A tryptophan on one of the target's helices lay in the middle of this binding site, with mostly hydrophobic side chains around it. The target was a bacterial VapC family toxin from a type II toxin-antitoxin system, and the design was a helical minibinder of 63 residues. All the structures and changes in binding here came from calculation, with nothing measured at the bench.

Target sequence: MIILDTHTLIWFIMNDVKLSNNAKKLVVSSEAVFVSVATLWEIAIKMSIGKLSLDGDFDDLFPAQLLANELKVLPIHVDHLSQVSQLPLHHRDPFDRLIIAQGMVENMPIISRDAAFDAYPVKRIW

Starting binder: MKYLERLLAKLSDEEQATLLKLTIEVLKEEGAPPKMIERAERMLSRVEARIAEKEAEEAEEAQ

Folding the sequences together gives this model.
Amino acid sequence: MIILDTHTLIWFIMNDVKLSNNAKKLVVSSEAVFVSVATLWEIAIKMSIGKLSLDGDFDDLFPAQLLANELKVLPIHVDHLSQVSQLPLHHRDPFDRLIIAQGMVENMPIISRDAAFDAYPVKRIW
Amino acid sequence: MKYLERLLAKLSDEEQATLLKLTIEVLKEEGAPPKMIERAERMLSRVEARIAEKEAEEAEEAQ
């Protein structure tokens, strides 16, 4: 089981060259690939304030893309919230810290280009 | 954003408060319109009031 960070999901959906070949292989070949509710929330916010532009609106893109690519939604549980509250602030992005906490609690590798994740006790793959 | 609203409806008040706090932080960092930040802050305040009300009820029941 693996979890995608926000940029990985965006680059996968957009077929962006910034997605590494290894990451692309893992998303396609893995039996269980998760996307956090936090990632979906972050994308929706950034689209609403004009900081992220995709081909289509959120409600048209994301249900369809998650289904078409067999991506599972990882809910936010109380254990995830407890873990994020205890994380040191090495990473300034609070959504990324929540995703890191989820990876720690669920014991899932995180597919992320961001080496700042390596400051935490979580496995990052790129 | 009907899809995201359905997913969020399953969250407890504490989980909603956490997401709203993260939302406000990102909105301020990204320079979102003040009215959007104010709306998110009002939503958080309402959720926090519900949490405080539940905690008061639970403390009474534990007496």
């Amino acid at each position: 089981m693996i979890i995608l960070d926000t940029h990985t999901l965006i680059w996968f959906i957009m077929n962006d060259v910034k997605l590494s070949n290894n990451a692309k292989k893992l998303v396609v070949s893995s039996e269980a690939v998760f996307v956090s509710v936090a990632t979906l929330w972050e994308i929706a916010i950034k689209m609403s304030i004009g900081k992220l532009s995709l081909d289509g609106d959120f409600d048209d893109l994301f249900p369809a893309q998650l289904l078409a690519n067999e991506l599972k939604v990882l809910p936010i549980h109380v254990d995830h919230l407890s873990q994020v509250s205890q994380l040191p602030l090495h990473h300034r992005d609070p959504f990324d810290r929540l995703i890191i906490a989820q990876g720690m609690v669920e014991n899932m590798p995180i597919i992320s280009r961001d080496a700042a994740f390596d400051a935490y006790p979580v496995k990052r793959i790129w | 954003m009907k899809y995201l609203e359905r997913l969020l409806a399953k969250l407890s008040d504490e989980e909603q408060a956490t997401l709203l706090k993260l939302t406000i932080e990102v909105l301020k960092e990204e320079g979102a319109p003040p009215k959007m930040i104010e709306r998110a802050e009002r939503m958080l305040s309402r959720v926090e009031a519900r949490i405080a009300e539940k905690e008061a009820e639970e403390a009474e029941e534990a007496q």

In the starting model, binder Leu4 and Leu8 on helix 1 and Leu19 on helix 2 surrounded that tryptophan, Trp41, while binder Thr23 hydrogen-bonded to it. A script chose the substitutions, making each mutant from the best design so far.

The first mutant changed Leu7 to Ile in helix 1 and Glu29 to Gln in helix 2. Leu7 had rested against target Val73, and Glu29 had formed a salt bridge with target Arg92. Predicted binding was about the same, so neither substitution was kept. Ile7 met target Val37 instead, and Gln29 hydrogen-bonded to the backbone of Arg92. The salt bridge therefore seemed replaceable, although the two substitutions could have offset each other.

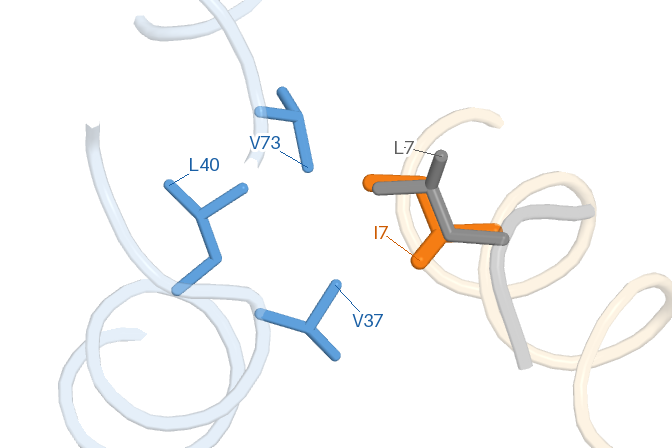
Leu7 to Ile, with the old side chain in gray, the new one in orange, and target Val37, Leu40 and Val73 in blue. Only one of the repeated predictions is pictured each time, with dashes for its possible hydrogen bonds; the discussion ignores those that don't recur across predictions.

Next came Tyr3 to Val in helix 1 with Thr23 to Tyr in helix 2. Tyr3 had covered target Pro63 and Leu66, and Thr23 had touched target Ile45 besides bonding to Trp41. This mutant ranked lower and was dropped. The calculation could not place it reliably, so there were no new contacts to interpret. Losing the ring at position 3 or crowding Trp41 with a ring at position 23 could each have been responsible.

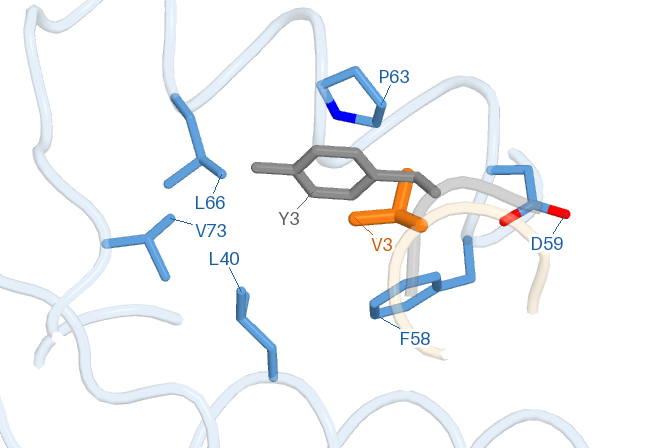
Tyr3 to Val, near target Phe58, Pro63 and Leu66.

Glu15 to Pro, early in helix 2, was paired with Ala62 to Pro in the binder's tail. Glu15 had leaned on target Leu81, while Ala62 had no lasting contact. The modelled interface improved greatly, and this became the best design so far. Pro15 sat against target Ile76, His77 and Leu81, and elsewhere binder Tyr3 gained contact with target Phe58 and a backbone hydrogen bond to Asp59. Proline is often tolerated near the start of a helix, and its compact ring probably suited this largely nonpolar patch better than a carboxylate. Pro62 still made no steady contact, which made position 15 the likelier cause, though it was never tested alone.

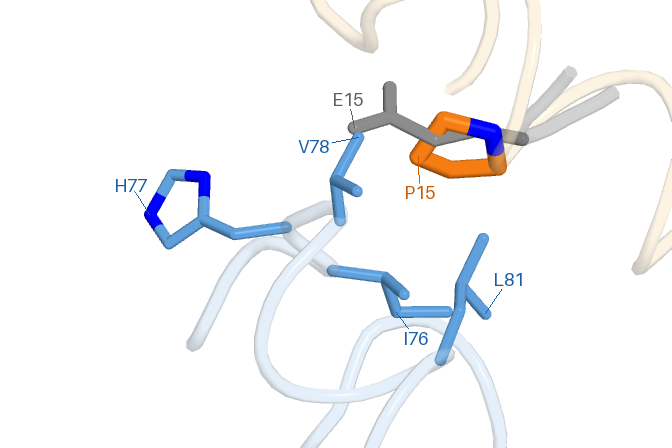
Glu15 to Pro, beside target Ile76, His77, Val78 and Leu81.

On that background, helix 2 received Leu19 to Asn and Leu27 to Ile. Leu19 had nestled against target Trp41 and Ile76, whereas Leu27 only grazed target Ile45 and Ile49. Predicted binding was far weaker, and the mutant was discarded. No dependable bound arrangement emerged. A plausible reason was that asparagine put a polar amide in a greasy spot with few hydrogen-bond partners, though the isoleucine may have contributed.

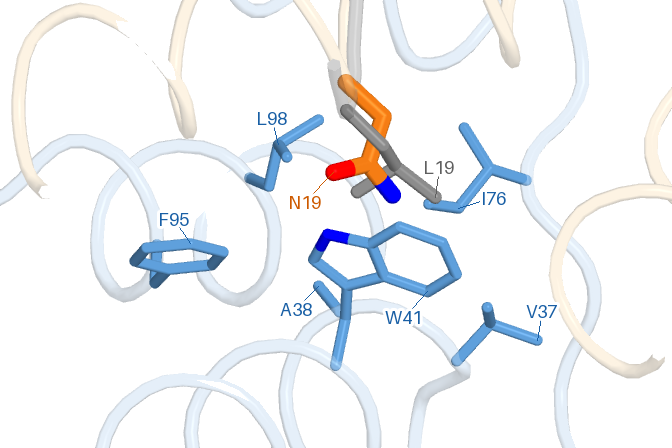
Leu19 to Asn, laid onto the earlier design's pose among target Ala38, Trp41, Ile76 and Phe95.

Another helix 2 pair was Glu14 to Tyr and Val26 to Trp. Glu14 had brushed target Val78 and Leu81, and Val26 had fitted against target Ile45 and Phe95. The pair came out far behind in the prediction and was not kept. Its position on the target was uncertain. Tryptophan may have been too large for the space that valine filled, but its effect could not be separated from the tyrosine's.

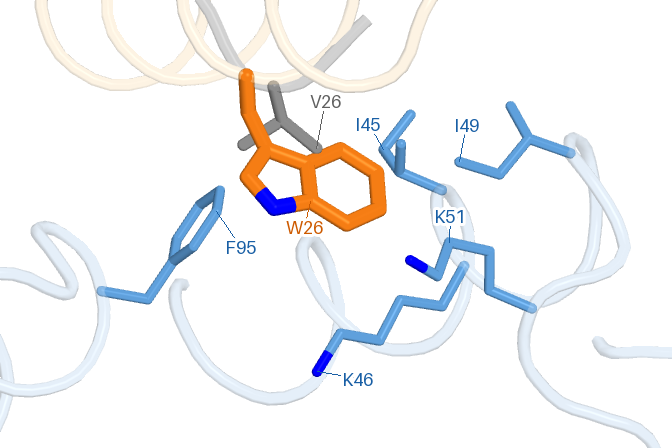
Val26 to Trp, with target Ile45, Lys46, Ile49 and Phe95.

Leu8 to Met was a single substitution at a helix 1 position that lay against target Trp41. It ranked higher and was carried forward. Methionine touched the same tryptophan, so the contacts alone did not explain the gain. Its flexible, unbranched chain and polarizable sulfur may have fitted the indole ring more closely.

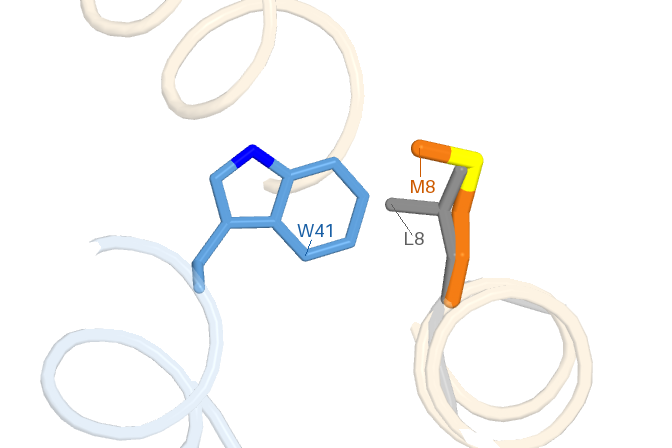
Leu8 to Met, next to target Trp41.

The following mutant combined Lys2 to Ser, near the N terminus, with Thr18 to Tyr in helix 2. Lys2 had made a backbone hydrogen bond to target Asp59, and Thr18 had reached only target Leu81. The calculation favored it, and both substitutions stayed. Ser2 made only glancing contact with Asp59, while Tyr18 spread across target Leu81, Val84 and Leu98. The ring's wider coverage of hydrophobic surface was the most visible explanation, although the serine could have had a share.

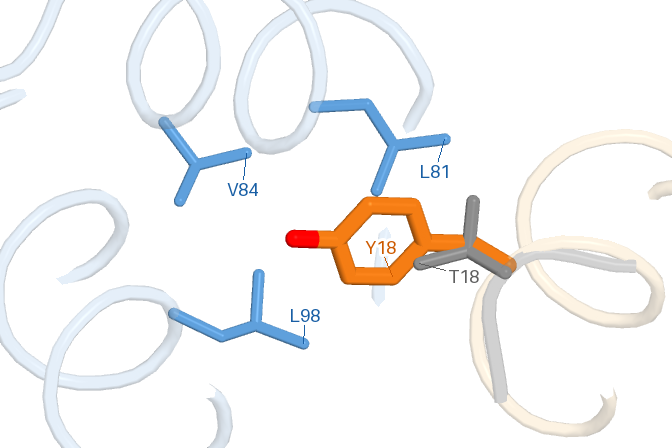
Thr18 to Tyr, with target Leu81, Val84 and Leu98.

Helix 1 then took Leu4 to Ala and Met8 to Phe together. Leu4 had contacted target Trp41, Ala44 and Phe58, and Met8 had contacted Trp41. Predicted binding was stronger, making this the best design so far. Ala4 still touched Trp41 and Phe58, Phe8 lay against Trp41, and binder Leu19 now also reached target Ala38. Shrinking one side chain may have made room for an aromatic ring a helical turn away, so the two could have worked as a pair.

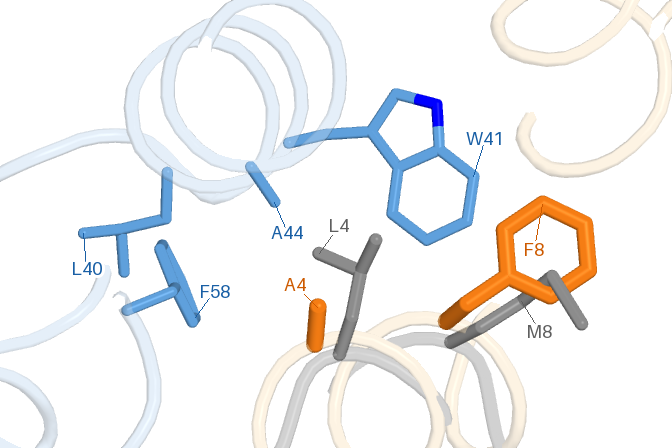
Leu4 to Ala and Met8 to Phe, around target Leu40, Trp41, Ala44 and Phe58.

Leu22 to Ala in helix 2 arrived with Met43 to Arg in helix 3. Leu22 had pressed against target Pro94 and Phe95, while Met43 had no persistent partner on the target. This mutant came out ahead in the prediction, and both substitutions were retained. Ala22 kept the same neighbors, and Arg43 just skimmed Trp41. Binder Glu5 also gained contact with Trp41, and binder Tyr18 now touched Pro94 and hydrogen-bonded to its backbone. The smaller residue perhaps let helix 2 settle closer to the target, though a contribution from the arginine remained possible.

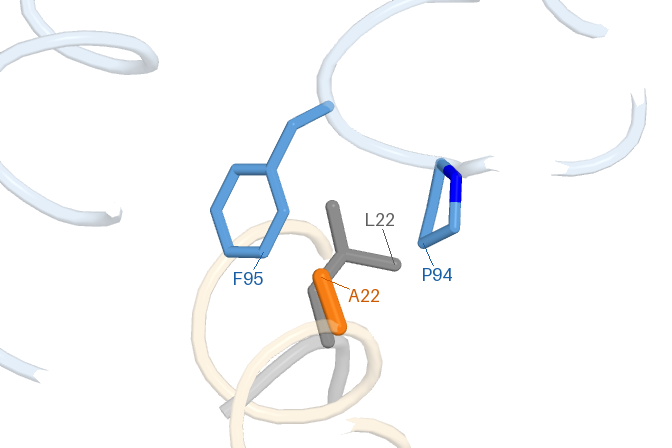
Leu22 to Ala, facing target Pro94 and Phe95.

Glu25 to Arg reversed the charge of a helix 2 residue that had rested on target Pro94. The ranking hardly moved, and the glutamate stayed. Arg25 kept that contact and hydrogen-bonded to the backbone of target Arg92, but it also brought two positive charges close together. The new bond and the repulsion may have cancelled out.

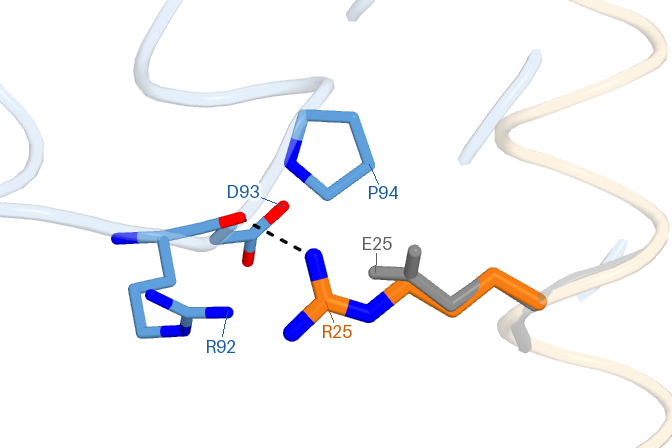
Glu25 to Arg, near target Arg92, Asp93 and Pro94.

Tyr3 to Ala and Phe8 to Leu were then tried in helix 1. By this point Tyr3 lay among target Phe58, Phe62, Pro63 and Leu66, and Phe8 was against Trp41. The modelled interface deteriorated, so both aromatic residues were kept. Ala3 preserved the backbone hydrogen bond to target Asp59 and touched Phe58, but no longer reached Phe62, Pro63 or Leu66. Leu8 still met Trp41. The lost coverage probably mattered, but leucine had already ranked below methionine at position 8, so either substitution could have cost something.

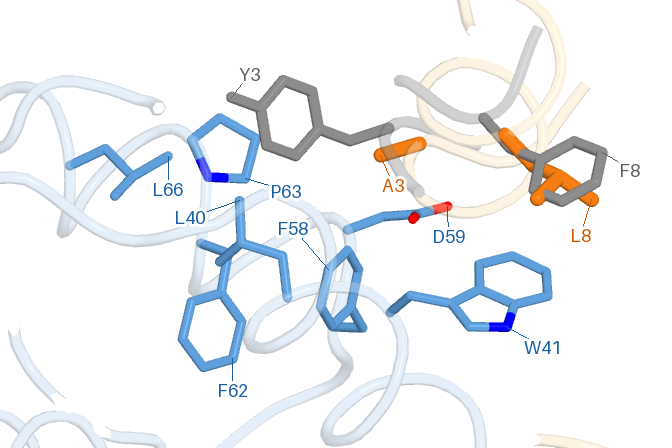
Tyr3 to Ala and Phe8 to Leu, with target Trp41, Phe58, Phe62, Pro63 and Leu66.

Ser2 to Gly was combined with Leu19 to Asp. Ser2 had only lightly touched target Asp59, whereas Leu19, on helix 2, was enclosed by target Ala38, Trp41, Ile76 and Phe95. The calculation strongly disfavored this mutant, and it was set aside. It gave no trustworthy model of the complex. Burying a carboxylate is usually costly, and the result echoed the asparagine mutant. Both suggested that position 19 needed a hydrophobic side chain, although each carried a second substitution.

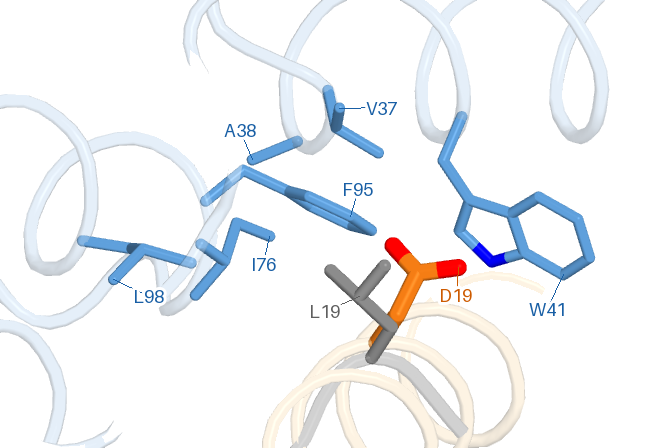
Leu19 to Asp, superimposed on the earlier design's pose with target Ala38, Trp41, Ile76 and Phe95.

Tyr3 to Trp enlarged the helix 1 ring that contacted target Phe58, Phe62, Pro63 and Leu66. It came out roughly level in the prediction, and tyrosine remained. Trp3 picked up target Leu40 and Val73, gave up Leu66 and held the other contacts, including the backbone bond to Asp59. This patch apparently accepted either large aromatic residue, with no clear reward for extra size.

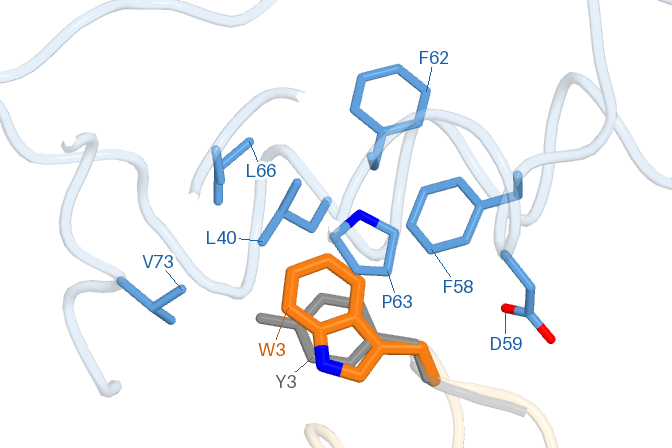
Tyr3 to Trp, among target Leu40, Phe58, Phe62, Pro63, Leu66 and Val73.

Ala22 to Phe revisited the helix 2 position opposite target Pro94 and Phe95. Predicted binding was weaker, and alanine was kept. Phe22 touched the same residues, but binder Tyr18 lost its packing against Pro94 and binder Val26 lost Phe95. The bulky ring probably held its neighbors off the surface, which agreed with the earlier gain when alanine replaced leucine as part of a pair.

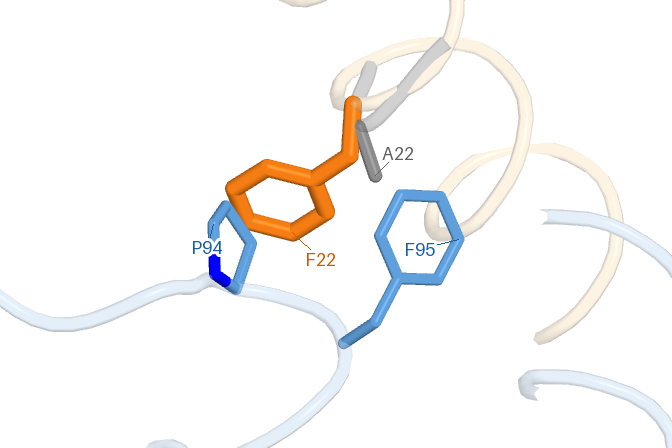
Ala22 to Phe, opposite target Pro94 and Phe95.

Pro15 to Phe and Val26 to Ser altered well-separated parts of helix 2. Pro15 had been seated on target Ile76 and Leu81, and Val26 on target Lys46 and Phe95. The mutant ranked far lower and was not adopted. Phe15 added target His77 and Val78 to its contacts, while binder Glu14 lost Val78, and Ser26 scarcely reached the valine's former partners. Weaker nonpolar packing at position 26, the loss of proline's rigidity, or both may have outweighed the added contacts.

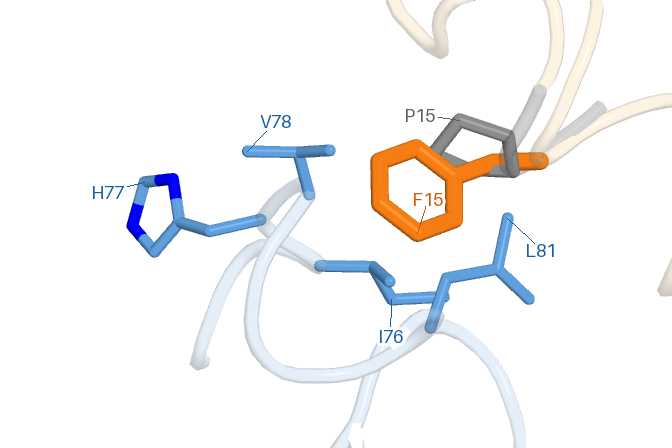
Pro15 to Phe, beside target Ile76, His77, Val78 and Leu81.

Glu30 to Asp shortened a helix 2 side chain that had touched target Ile49 and formed a salt bridge with target Lys51. Predicted binding was essentially unchanged, so Glu30 stayed. Asp30 still touched both residues but lacked the salt bridge, suggesting that this charge pair added little.

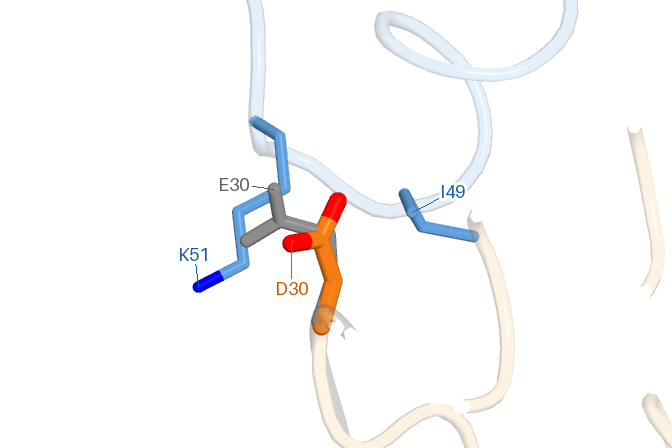
Glu30 to Asp, with target Ile49 and Lys51.

The best design overall was the one produced by Leu22 to Ala with Met43 to Arg, and it ranked far higher than the start. Relative to the starting binder, it also carried Lys2 to Ser, Leu4 to Ala, Leu8 to Phe (by way of Met), Glu15 to Pro, Thr18 to Tyr and Ala62 to Pro. Its interface was predicted with confidence.

Final binder: MSYAERLFAKLSDEPQAYLLKATIEVLKEEGAPPKMIERAERRLSRVEARIAEKEAEEAEEPQ

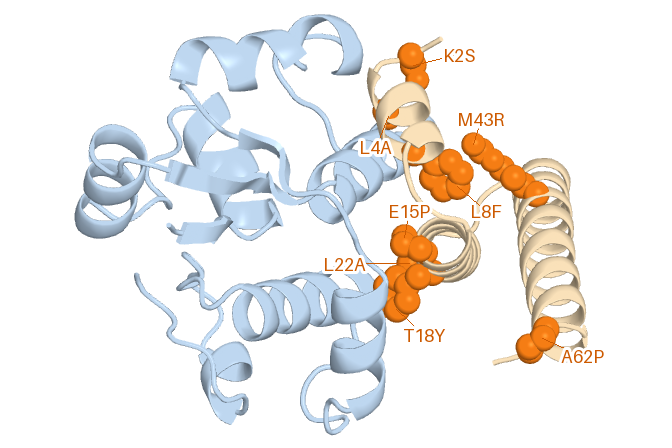
The whole final complex, with the target in pale blue, the binder in pale orange, and side chains that differ from the start as orange spheres.

For a binder to this target, the predictions favored close hydrophobic packing around target Trp41. On binder helix 1, that meant a large aromatic residue at position 3, either Tyr or Trp, for the patch around target Phe58, Phe62 and Pro63. At position 8, Met was preferred to Leu, and Phe together with a small Ala4 ranked higher still. On helix 2, the favored set was a compact Pro15 against target Ile76 and Leu81, a broad Tyr18 reaching from Leu81 to Pro94, a hydrophobic Leu19 and a small Ala22. Thr23 supplied a hydrogen bond to Trp41, and a modest, nonpolar Val26 covered target Phe95. Many of these preferences came from paired substitutions, so they were best supported as a set.

The calculation disfavored a bulky ring at binder position 22. It also disfavored the paired mutants that included a small residue at 3, Phe at 15, a polar or charged residue at 19, Tyr at 23, or either Trp or Ser at 26. Altering the charged residues at 25, 29 and 30 made little difference, so predicted binding appeared to depend more on the fit of the nonpolar core than on the salt bridges at its edge.